# Redesigning a minibinder against a GyrI-like protein

Our target is the GyrI-like domain-containing protein from Paenibacillus sonchi.

Target sequence: MGIRFITTISRNENIAMWQLFNQQIPDTFVGTRYGIFETGATCAADVFNPQSETTAFVGIEFPKEQPILRDMERKTICGGKYARFIHKGIVKDLMQTYHYIWGVWFPKSGYELDNRDDFECYTERFAGENIESSEIDIYFPIK

Starting binder: SEELEKFLRKKRKTKVIIIDGDKEEEKEEEFSLKDVIDNVEYLIEQGDTENVNLFFKRVYLEFL

Co-folded model of the target and the binder:
């Protein structure tokens, strides 16, 4: 259950949309939170313009049979092969983990992106944005 | 400056898990920002435009 939005490099909406989503979710809702990027393997590789739009989705794990909140959508994460990266540290350092993934790991790995969504998971191991022991899981679909 | 060099050379860790059905392979990776910069420069020197484009587009599109 969550909210779909459009974001760009020049006007990044991720933080604002997470804040909006969290304001709409009652504190009684618990579960893994997801930041999903509907970038695809080909579209992101071909797009260089900072104003180019991509679709993102922020949400929370939600039972399939339960009705979702109004003005929200369901999204299913596809099965298949993934490369999962665990970031340990504060959120400000997350970009450095992404630098490694795209600057070193993928070029050397021999793996190719599959045309499925990539995403971040915020589980109980996520302790807070400024907590050094906090962990964030990052998933990339691979062939 | 010495402070910049220490920042770039600071060792960082991430754990990588390859998920393939019921099989999971796990490896701990260690890196510095210096390692990232050096490899991206290598990719540019080799003319690996696909990986260079992915680096800049994905890093700046998906951070936060």
């Amino acid at each position: 259950m969550g909210i779909r939005f459009i974001t760009t490099i020049s006007r990044n909406e991720n933080i604002a949309m997470w804040q909006l989503f969290n304001q709409q979710i009652p504190d009684t809702f618990v579960g893994t939170r997801y930041g999903i990027f509907e970038t695809g393997a080909t579209c992101a590789a071909d797009v260089f313009n900072p104003q180019s739009e991509t679709t993102a989705f922020v949400g929370i794990e939600f039972p399939k049979e339960q009705p979702i909140l109004r003005d929200m959508e369901r999204k299913t994460i596809c099965g298949g092969k993934y490369a999962r990266f665990i970031h340990k540290g504060i959120v400000k350092d997350l970009m450095q983990t992404y630098h490694y993934i795209w600057g070193v790991w993928f070029p050397k790995s021999g793996y190719e992106l599959d045309n499925r969504d990539d995403f971040e998971c915020y589980t109980e191991r996520f302790a807070g944005e400024n907590i050094e022991s906090s962990e964030i899981d990052i998933y990339f679909p691979i062939k | 400056s010495e402070e910049l060099e220490k920042f770039l050379r600071k060792k960082r860790k991430t754990k990588v898990i390859i998920i393939d059905g019921d099989k999971e392979e796990e490896k701990e990776e260690e890196f510095s920002l210096k390692d990232v910069i050096d490899n991206v420069e290598y990719l540019i020197e080799q003319g690996d435009t696909e990986n260079v484009n992915l680096f800049f587009k994905r890093v700046y599109l998906e951070f936060l």

All the structures and binding outcomes we discuss are computed predictions, and none has been measured.

## K57A/E62F

We begin with the binder's Lys57, in helix 3, which touches target Asp46 and Val47. Binder Glu62, in the tail beyond it, hydrogen-bonds to target Thr39 near the like-charged Asp118. With K57A/E62F in place, the binder is predicted to match the starting design.

Ala57 meets target Phe48, and Phe62 meets target Met95. Nonpolar contact and relief from repulsion may offset the lost hydrogen bonds. Only improvements are carried forward, so the start remains our working design.

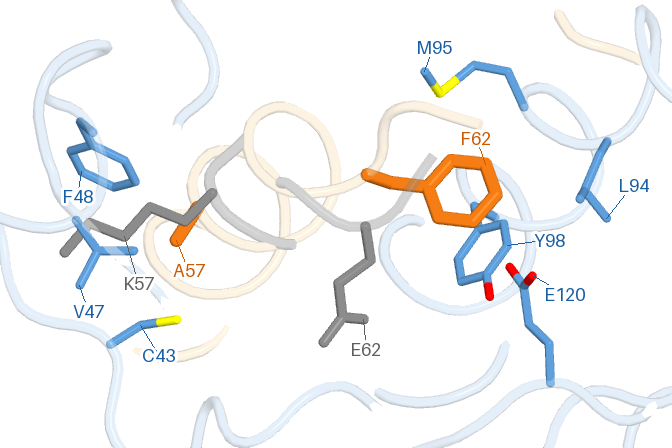
K57A/E62F near target Phe48 and Met95, with old side chains gray, new ones orange and target residues blue. In every panel, a dashed line is a polar contact in that particular model; a bond that most other predictions lack is treated as absent in the text.

## N39L

In binder helix 2, Asn39 hydrogen-bonds to the backbone of target Gly103 and touches Val104. In the N39L variant, modelled binding is weaker than in the working design.

Leucine rests against target Val104 and Lys108, but its side chain cannot donate a hydrogen bond, which probably explains the loss. We keep Asn39.

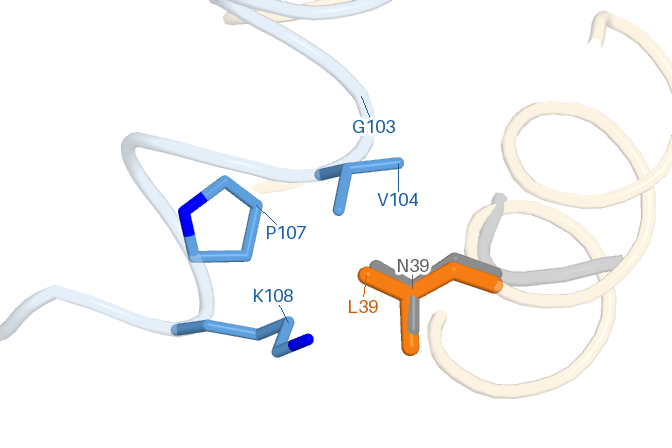
N39L beside target Gly103, Val104 and Lys108.

## F56I/E62Q

This step pairs Phe56, in binder helix 3, which only grazes target Phe48, with Glu62, near target Thr39 and Asp118. The F56I/E62Q variant is expected to bind about as strongly as the working design.

Ile56 finds no lasting partner, while the neutral Gln62 hydrogen-bonds to target Tyr98 and Asp118. Binder Leu61 loses target Thr54, however, so gains and losses may cancel. We take neither mutation.

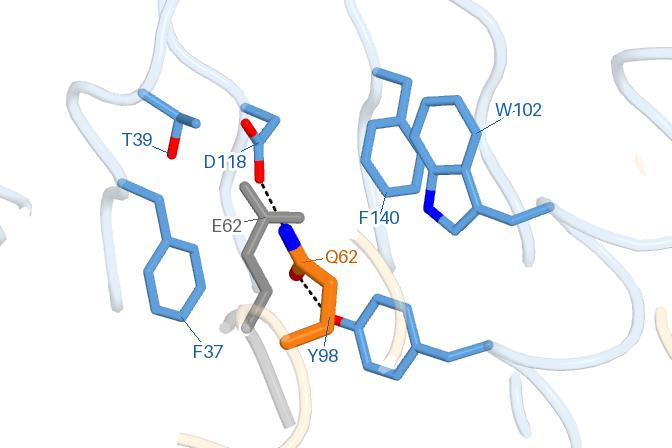
E62Q among target Thr39, Tyr98 and Asp118.

## K57I

Now binder Lys57, hydrogen-bonded to the backbone of target Asp46, changes alone. The prediction for K57I: likely on par with the working design.

Isoleucine only brushes target Cys43 and Phe48, and neighboring contacts reshuffle. The lysine stays, though its hydrogen bond seems dispensable here.

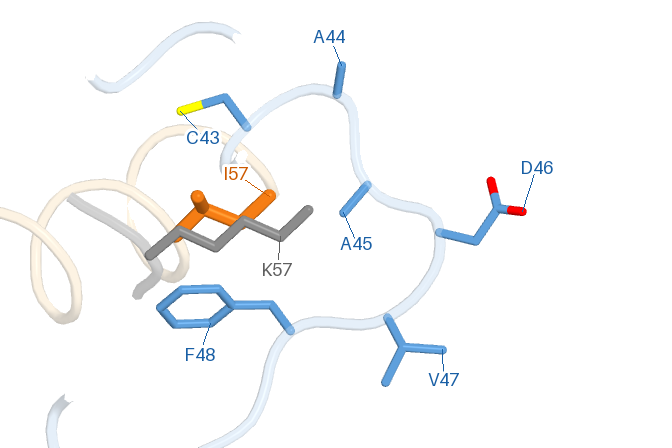
K57I along the target loop from Cys43 to Phe48.

## V36I/L54M

Binder Val36, in helix 2, sits against target His99, Tyr100 and Val104, and binder Leu54, in helix 3, against target Trp102. Compared with the working design, V36I/L54M is predicted to preserve affinity.

Both replacements keep the same partners, suggesting that these sites tolerate similar hydrophobic side chains. The working design is unchanged.

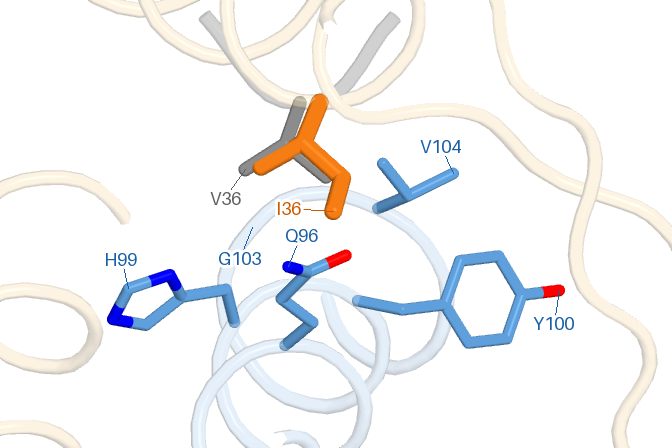
V36I facing target His99, Tyr100 and Val104.

## R58Y

Arg58, in binder helix 3, touches target Thr39 and Trp102, hydrogen-bonds to the Gly40 backbone and forms a salt bridge with Asp118. With R58Y in place, the binder is predicted to outbind the working design.

Tyrosine gives up both polar links, keeps target Thr39 and Trp102, and adds Leu113 and Phe140. This largely hydrophobic pocket probably suits a ring better than a charge, which is costly to remove from water. R58Y joins the working design.

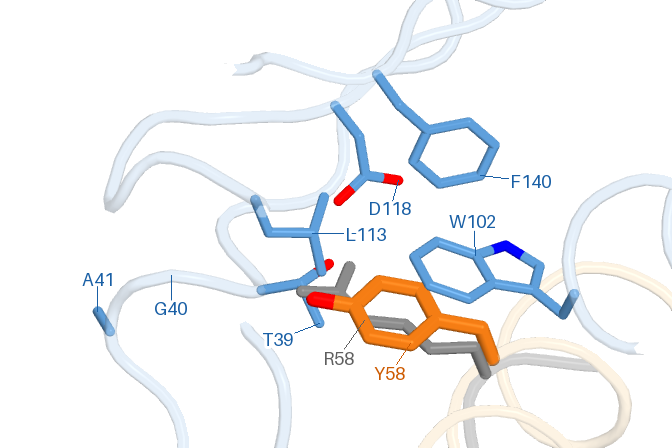
R58Y among target Trp102, Leu113, Asp118 and Phe140.

## K13L/L64G

Lys13, in binder strand 1, skims target Ile86, and the binder's terminal Leu64 has no consistent partner. In the K13L/L64G variant, computed binding is far weaker than in the working design.

Leu13 still skims that isoleucine, and Gly64 lightly meets target Ile9 and Asn12. These contacts don't explain so large a drop. We discard both mutations.

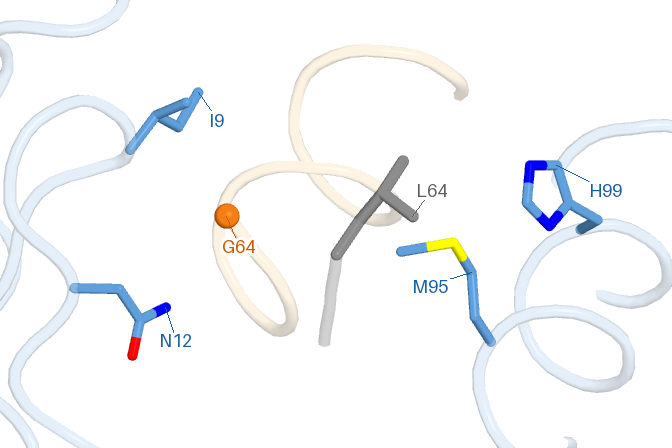
L64G with target Ile9, Asn12, Met95 and His99.

## E29Y/L54H

In binder strand 2, Glu29 hydrogen-bonds to target Tyr100, while binder Leu54 now touches target Ala45 and Trp102. The E29Y/L54H variant is expected to bind less strongly.

Tyr29 lies against target Tyr100 and Trp105 without the hydrogen bond, and the more polar His54 retains only target Trp102. Either loss could be responsible, and we leave both mutations behind.

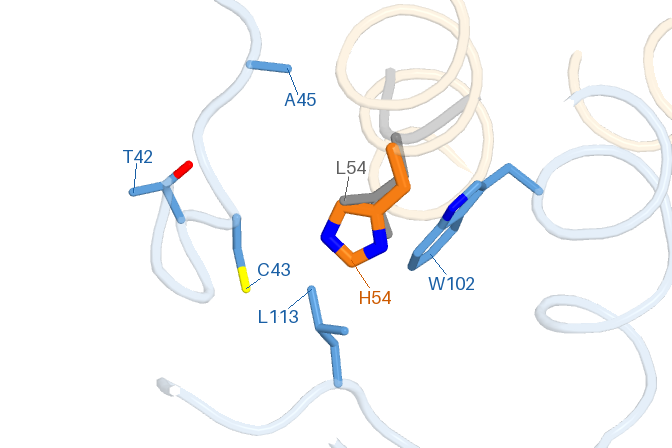
L54H near target Ala45 and Trp102.

## Y60L

At the end of binder helix 3, Tyr60 leans on target Ile9. The prediction for Y60L: likely level with the working design.

Leucine turns to target Phe48, Asn49 and Pro50, apparently trading one patch for another of similar value. We don't adopt it.

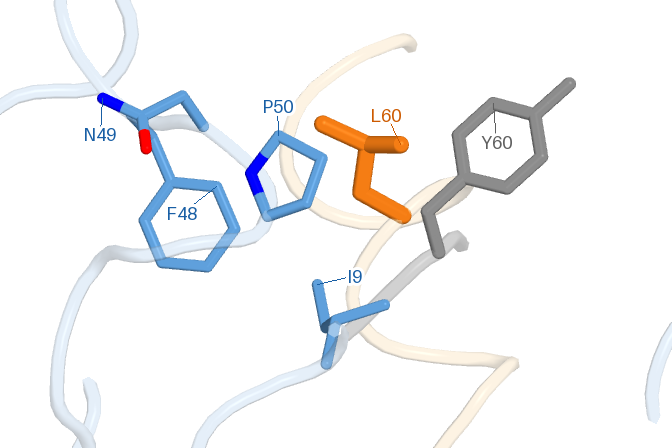
Y60L with target Ile9, Phe48, Asn49 and Pro50.

## I18S/L64F

Ile18, in binder strand 1, nestles among target Ala83, Trp105, Tyr111 and Ile142, whereas binder Leu64 is unengaged. I18S/L64F is predicted to reduce affinity sharply relative to the working design.

Phe64 finds target Val91, but Ser18 scarcely reaches target Tyr111, and binder Ile19 loses its backbone hydrogen bond to target Tyr82. A small polar residue probably leaves the hydrophobic pocket empty and loosens the strand. We drop the pair.

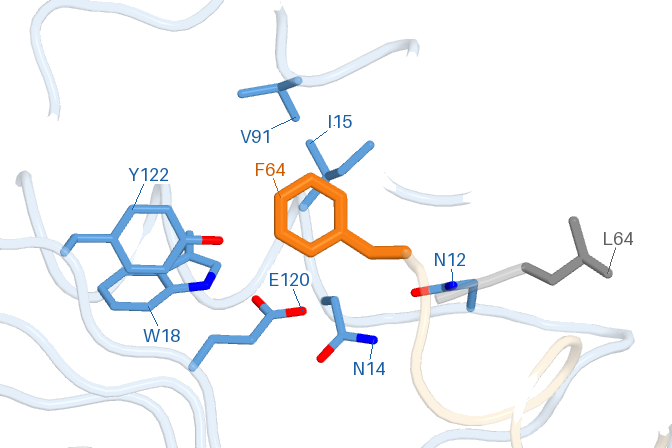
L64F near target Val91 and Tyr122, with the old binder laid onto the new pose.

## I18S/N53S

The same mutation of pocket-filling Ile18 now comes with one at Asn53, in binder helix 3, which touches target Ala45 and Asp46. With I18S/N53S in place, the binder is predicted to fall far short of the working design.

Ser53 keeps target Ala45, while the pocket is again vacated and the same backbone bond breaks. Neither step isolates I18S, but the repeated damage suggests that this pocket anchors the strand. We keep neither mutation.

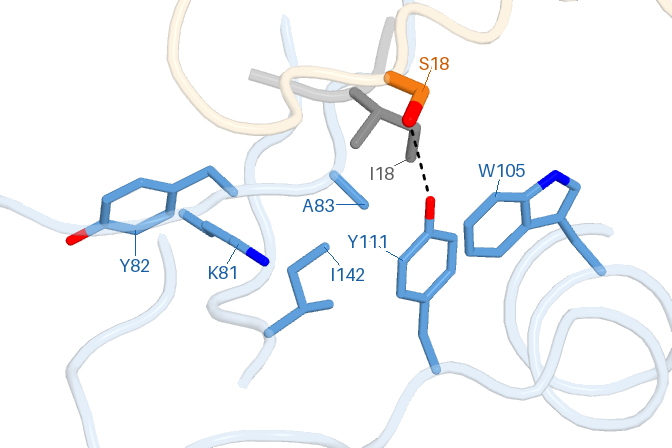
I18S among target Ala83, Trp105, Tyr111 and Ile142.

## R12Q/F31L

Binder Arg12, in strand 1, hydrogen-bonds to target Gln96, and binder Phe31, in strand 2, covers target Gln96 and Tyr100. In the R12Q/F31L variant, modelled binding is weaker than in the working design.

Gln12 bonds instead to the backbone of target Lys88, and Leu31 shifts toward target Val104. Binder Thr14 also loses its hydrogen bond to target Ile86, so the strands may sit less well. The pair is set aside.

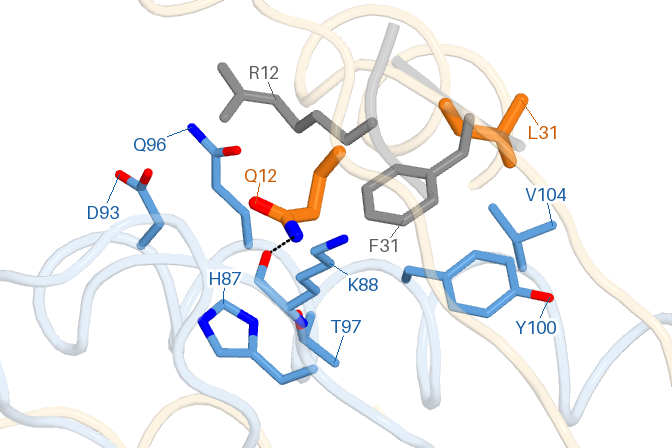
R12Q/F31L around target Lys88, Gln96, Tyr100 and Val104.

## D20Y/K57V

Asp20, in binder strand 1, forms a salt bridge with target Lys81. Binder Lys57 now hydrogen-bonds to target Thr42 and Cys43. The D20Y/K57V variant is expected to bind far less strongly.

Tyr20 touches target Lys81 without the charge pairing, Val57 keeps only target Phe48, and helix 3 loses its hold on target Ala45 and Asp46. Earlier tolerance at position 57 might implicate D20Y, but the lysine had different partners then, so the cause stays open. Both original residues remain.

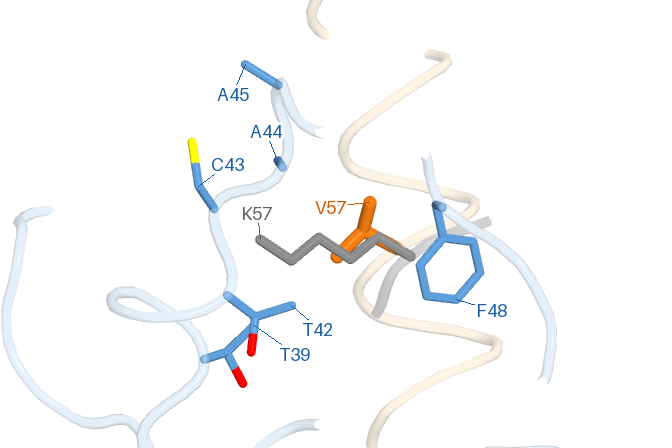
K57V beside target Thr42, Cys43, Ala45 and Phe48.

## F31A/N39D

We return to binder Phe31, over target Gln96 and Tyr100, and binder Asn39, bonded to target Gly103. The prediction for F31A/N39D: likely a far poorer binder than the working design.

Ala31 retains only target Tyr100. Asp39 gains a salt bridge to target Lys108 but, like leucine, cannot donate the bond to the target backbone. Losing the ring and losing the donor may both matter, and we reject the pair.

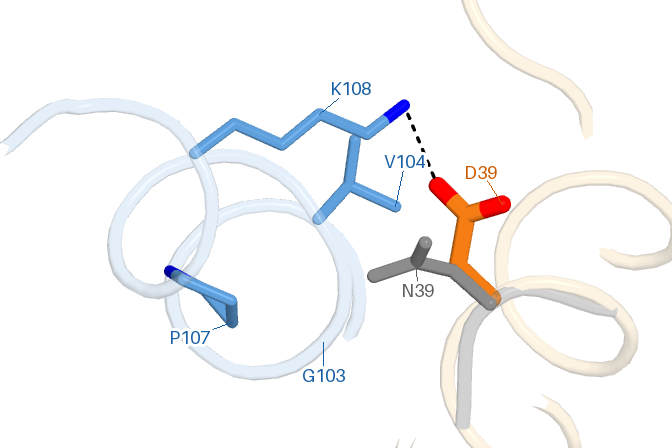
N39D near target Gly103, Val104 and Lys108.

## K15D/N53V

Binder Lys15, in strand 1, pairs backbone to backbone with target Ile86, and binder Asn53 touches target Ala45 and Asp46. Compared with the working design, K15D/N53V is predicted to reduce affinity.

Asp15 keeps the pairing and adds a salt bridge to target Lys88. Val53 loses target Asp46, and binder Lys57 loses its bond to target Thr42. Those losses may outweigh the new charge pair. Neither mutation is kept.

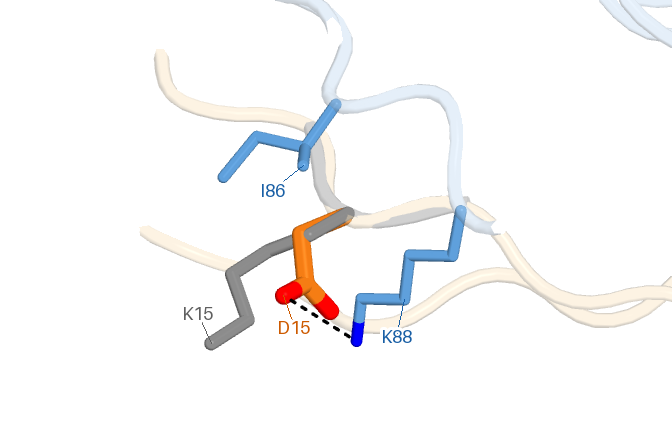
K15D next to target Ile86 and Lys88.

## I19F/N51H

Ile19, in binder strand 1, lies across target Arg84 and Tyr139, while binder Asn51, in helix 3, meets target Pro107. With I19F/N51H in place, the binder is predicted to underperform the working design.

Both larger residues keep the same partners, so the contacts offer no clear explanation. We move on without them.

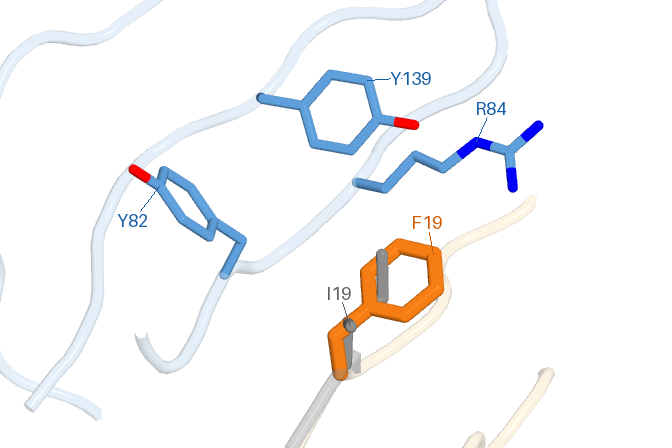
I19F against target Tyr82, Arg84 and Tyr139.

## F31Y/Y60G

This step changes two binder rings: Phe31, on target Gln96 and Tyr100, and Tyr60, on target Ile9. In the F31Y/Y60G variant, computed binding is stronger than in the working design.

Tyr31 holds a ring against target Tyr100 and adds a hydrogen bond to the Gln96 backbone, while Gly60 all but leaves target Ile9. The hydroxyl may help, or glycine may free the tail, and we can't separate the two. Both enter the working design.

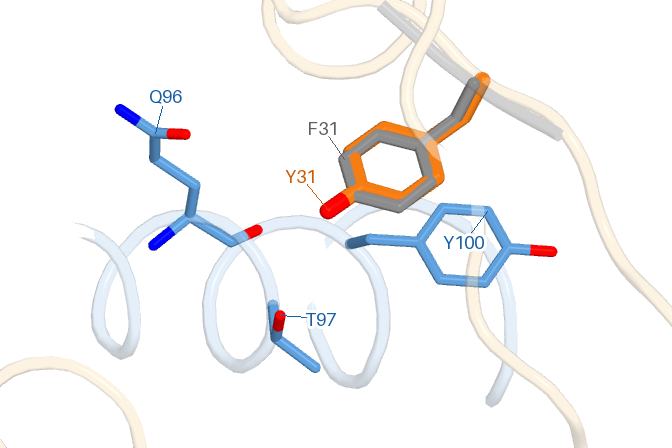
F31Y beside target Gln96, Thr97 and Tyr100.

## E62V/F63M

In the binder's tail, Glu62 touches target Phe37 and hydrogen-bonds to Tyr98, close to the acidic Asp118 and Glu120. Binder Phe63 contacts target Asn12 and Met95. The E62V/F63M variant is expected to bind more strongly.

The tail resettles, with Val62 against target Leu94 and Tyr98 and Met63 along target Gly35, Ile36 and Phe37. Its backbone now hydrogen-bonds to target Asn14 and Glu120. Earlier pairs that removed the charge at position 62 brought no gain, so the new fit probably matters beyond any relief from repulsion. We keep both mutations.

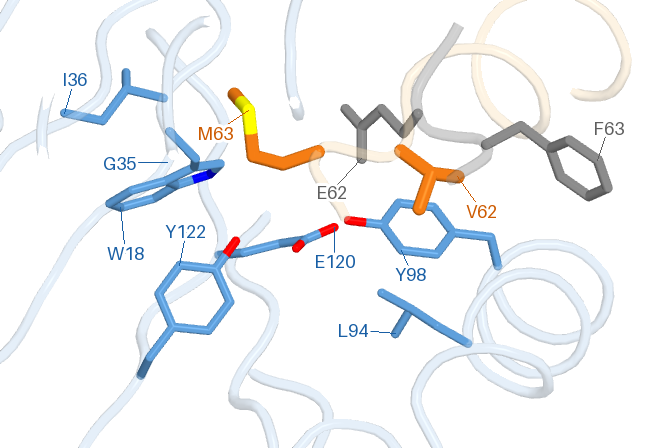
E62V/F63M near target Ile36, Leu94, Tyr98 and Glu120, with the old binder laid onto the new pose.

## What this target wants from a binder

The best design carries F31Y/R58Y/Y60G/E62V/F63M and is predicted to bind far better than the start.

Final sequence: SEELEKFLRKKRKTKVIIIDGDKEEEKEEEYSLKDVIDNVEYLIEQGDTENVNLFFKYVGLVML

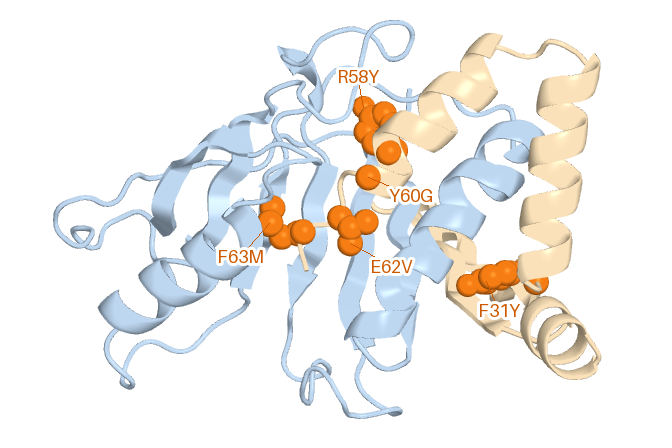
The final complex, with the target pale blue, the binder pale orange and side chains that differ from the start as orange spheres.

The predictions favor a binder strand whose residues 15, 17 and 19 pair with the backbone of target Ile86, Arg84 and Tyr82, with hydrophobic Ile18 filling the pocket beside target Trp105. Along the target helix, they favor an aromatic ring at binder position 31 against target Tyr100, and a donor such as Asn39 for the backbone of target Gly103. The hydrogen bond from binder Tyr31 is absent in the final model, so its ring is the steadier feature.

The clearest single preference is tyrosine over arginine at binder position 58, among target Trp102, Leu113 and Phe140. In the tail, valine and methionine at 62 and 63 are favored together, with the backbone supplying hydrogen bonds. Binder position 60 appears permissive, and 36 accepts a similar hydrophobic residue.

The predictions argue against a small polar residue at binder position 18, losing the ring at 31 or removing the donor at 39, though only the last was tested alone. They also caution against judging a design by its salt bridges: several variants gain one and fare worse, while R58Y gives one up and improves.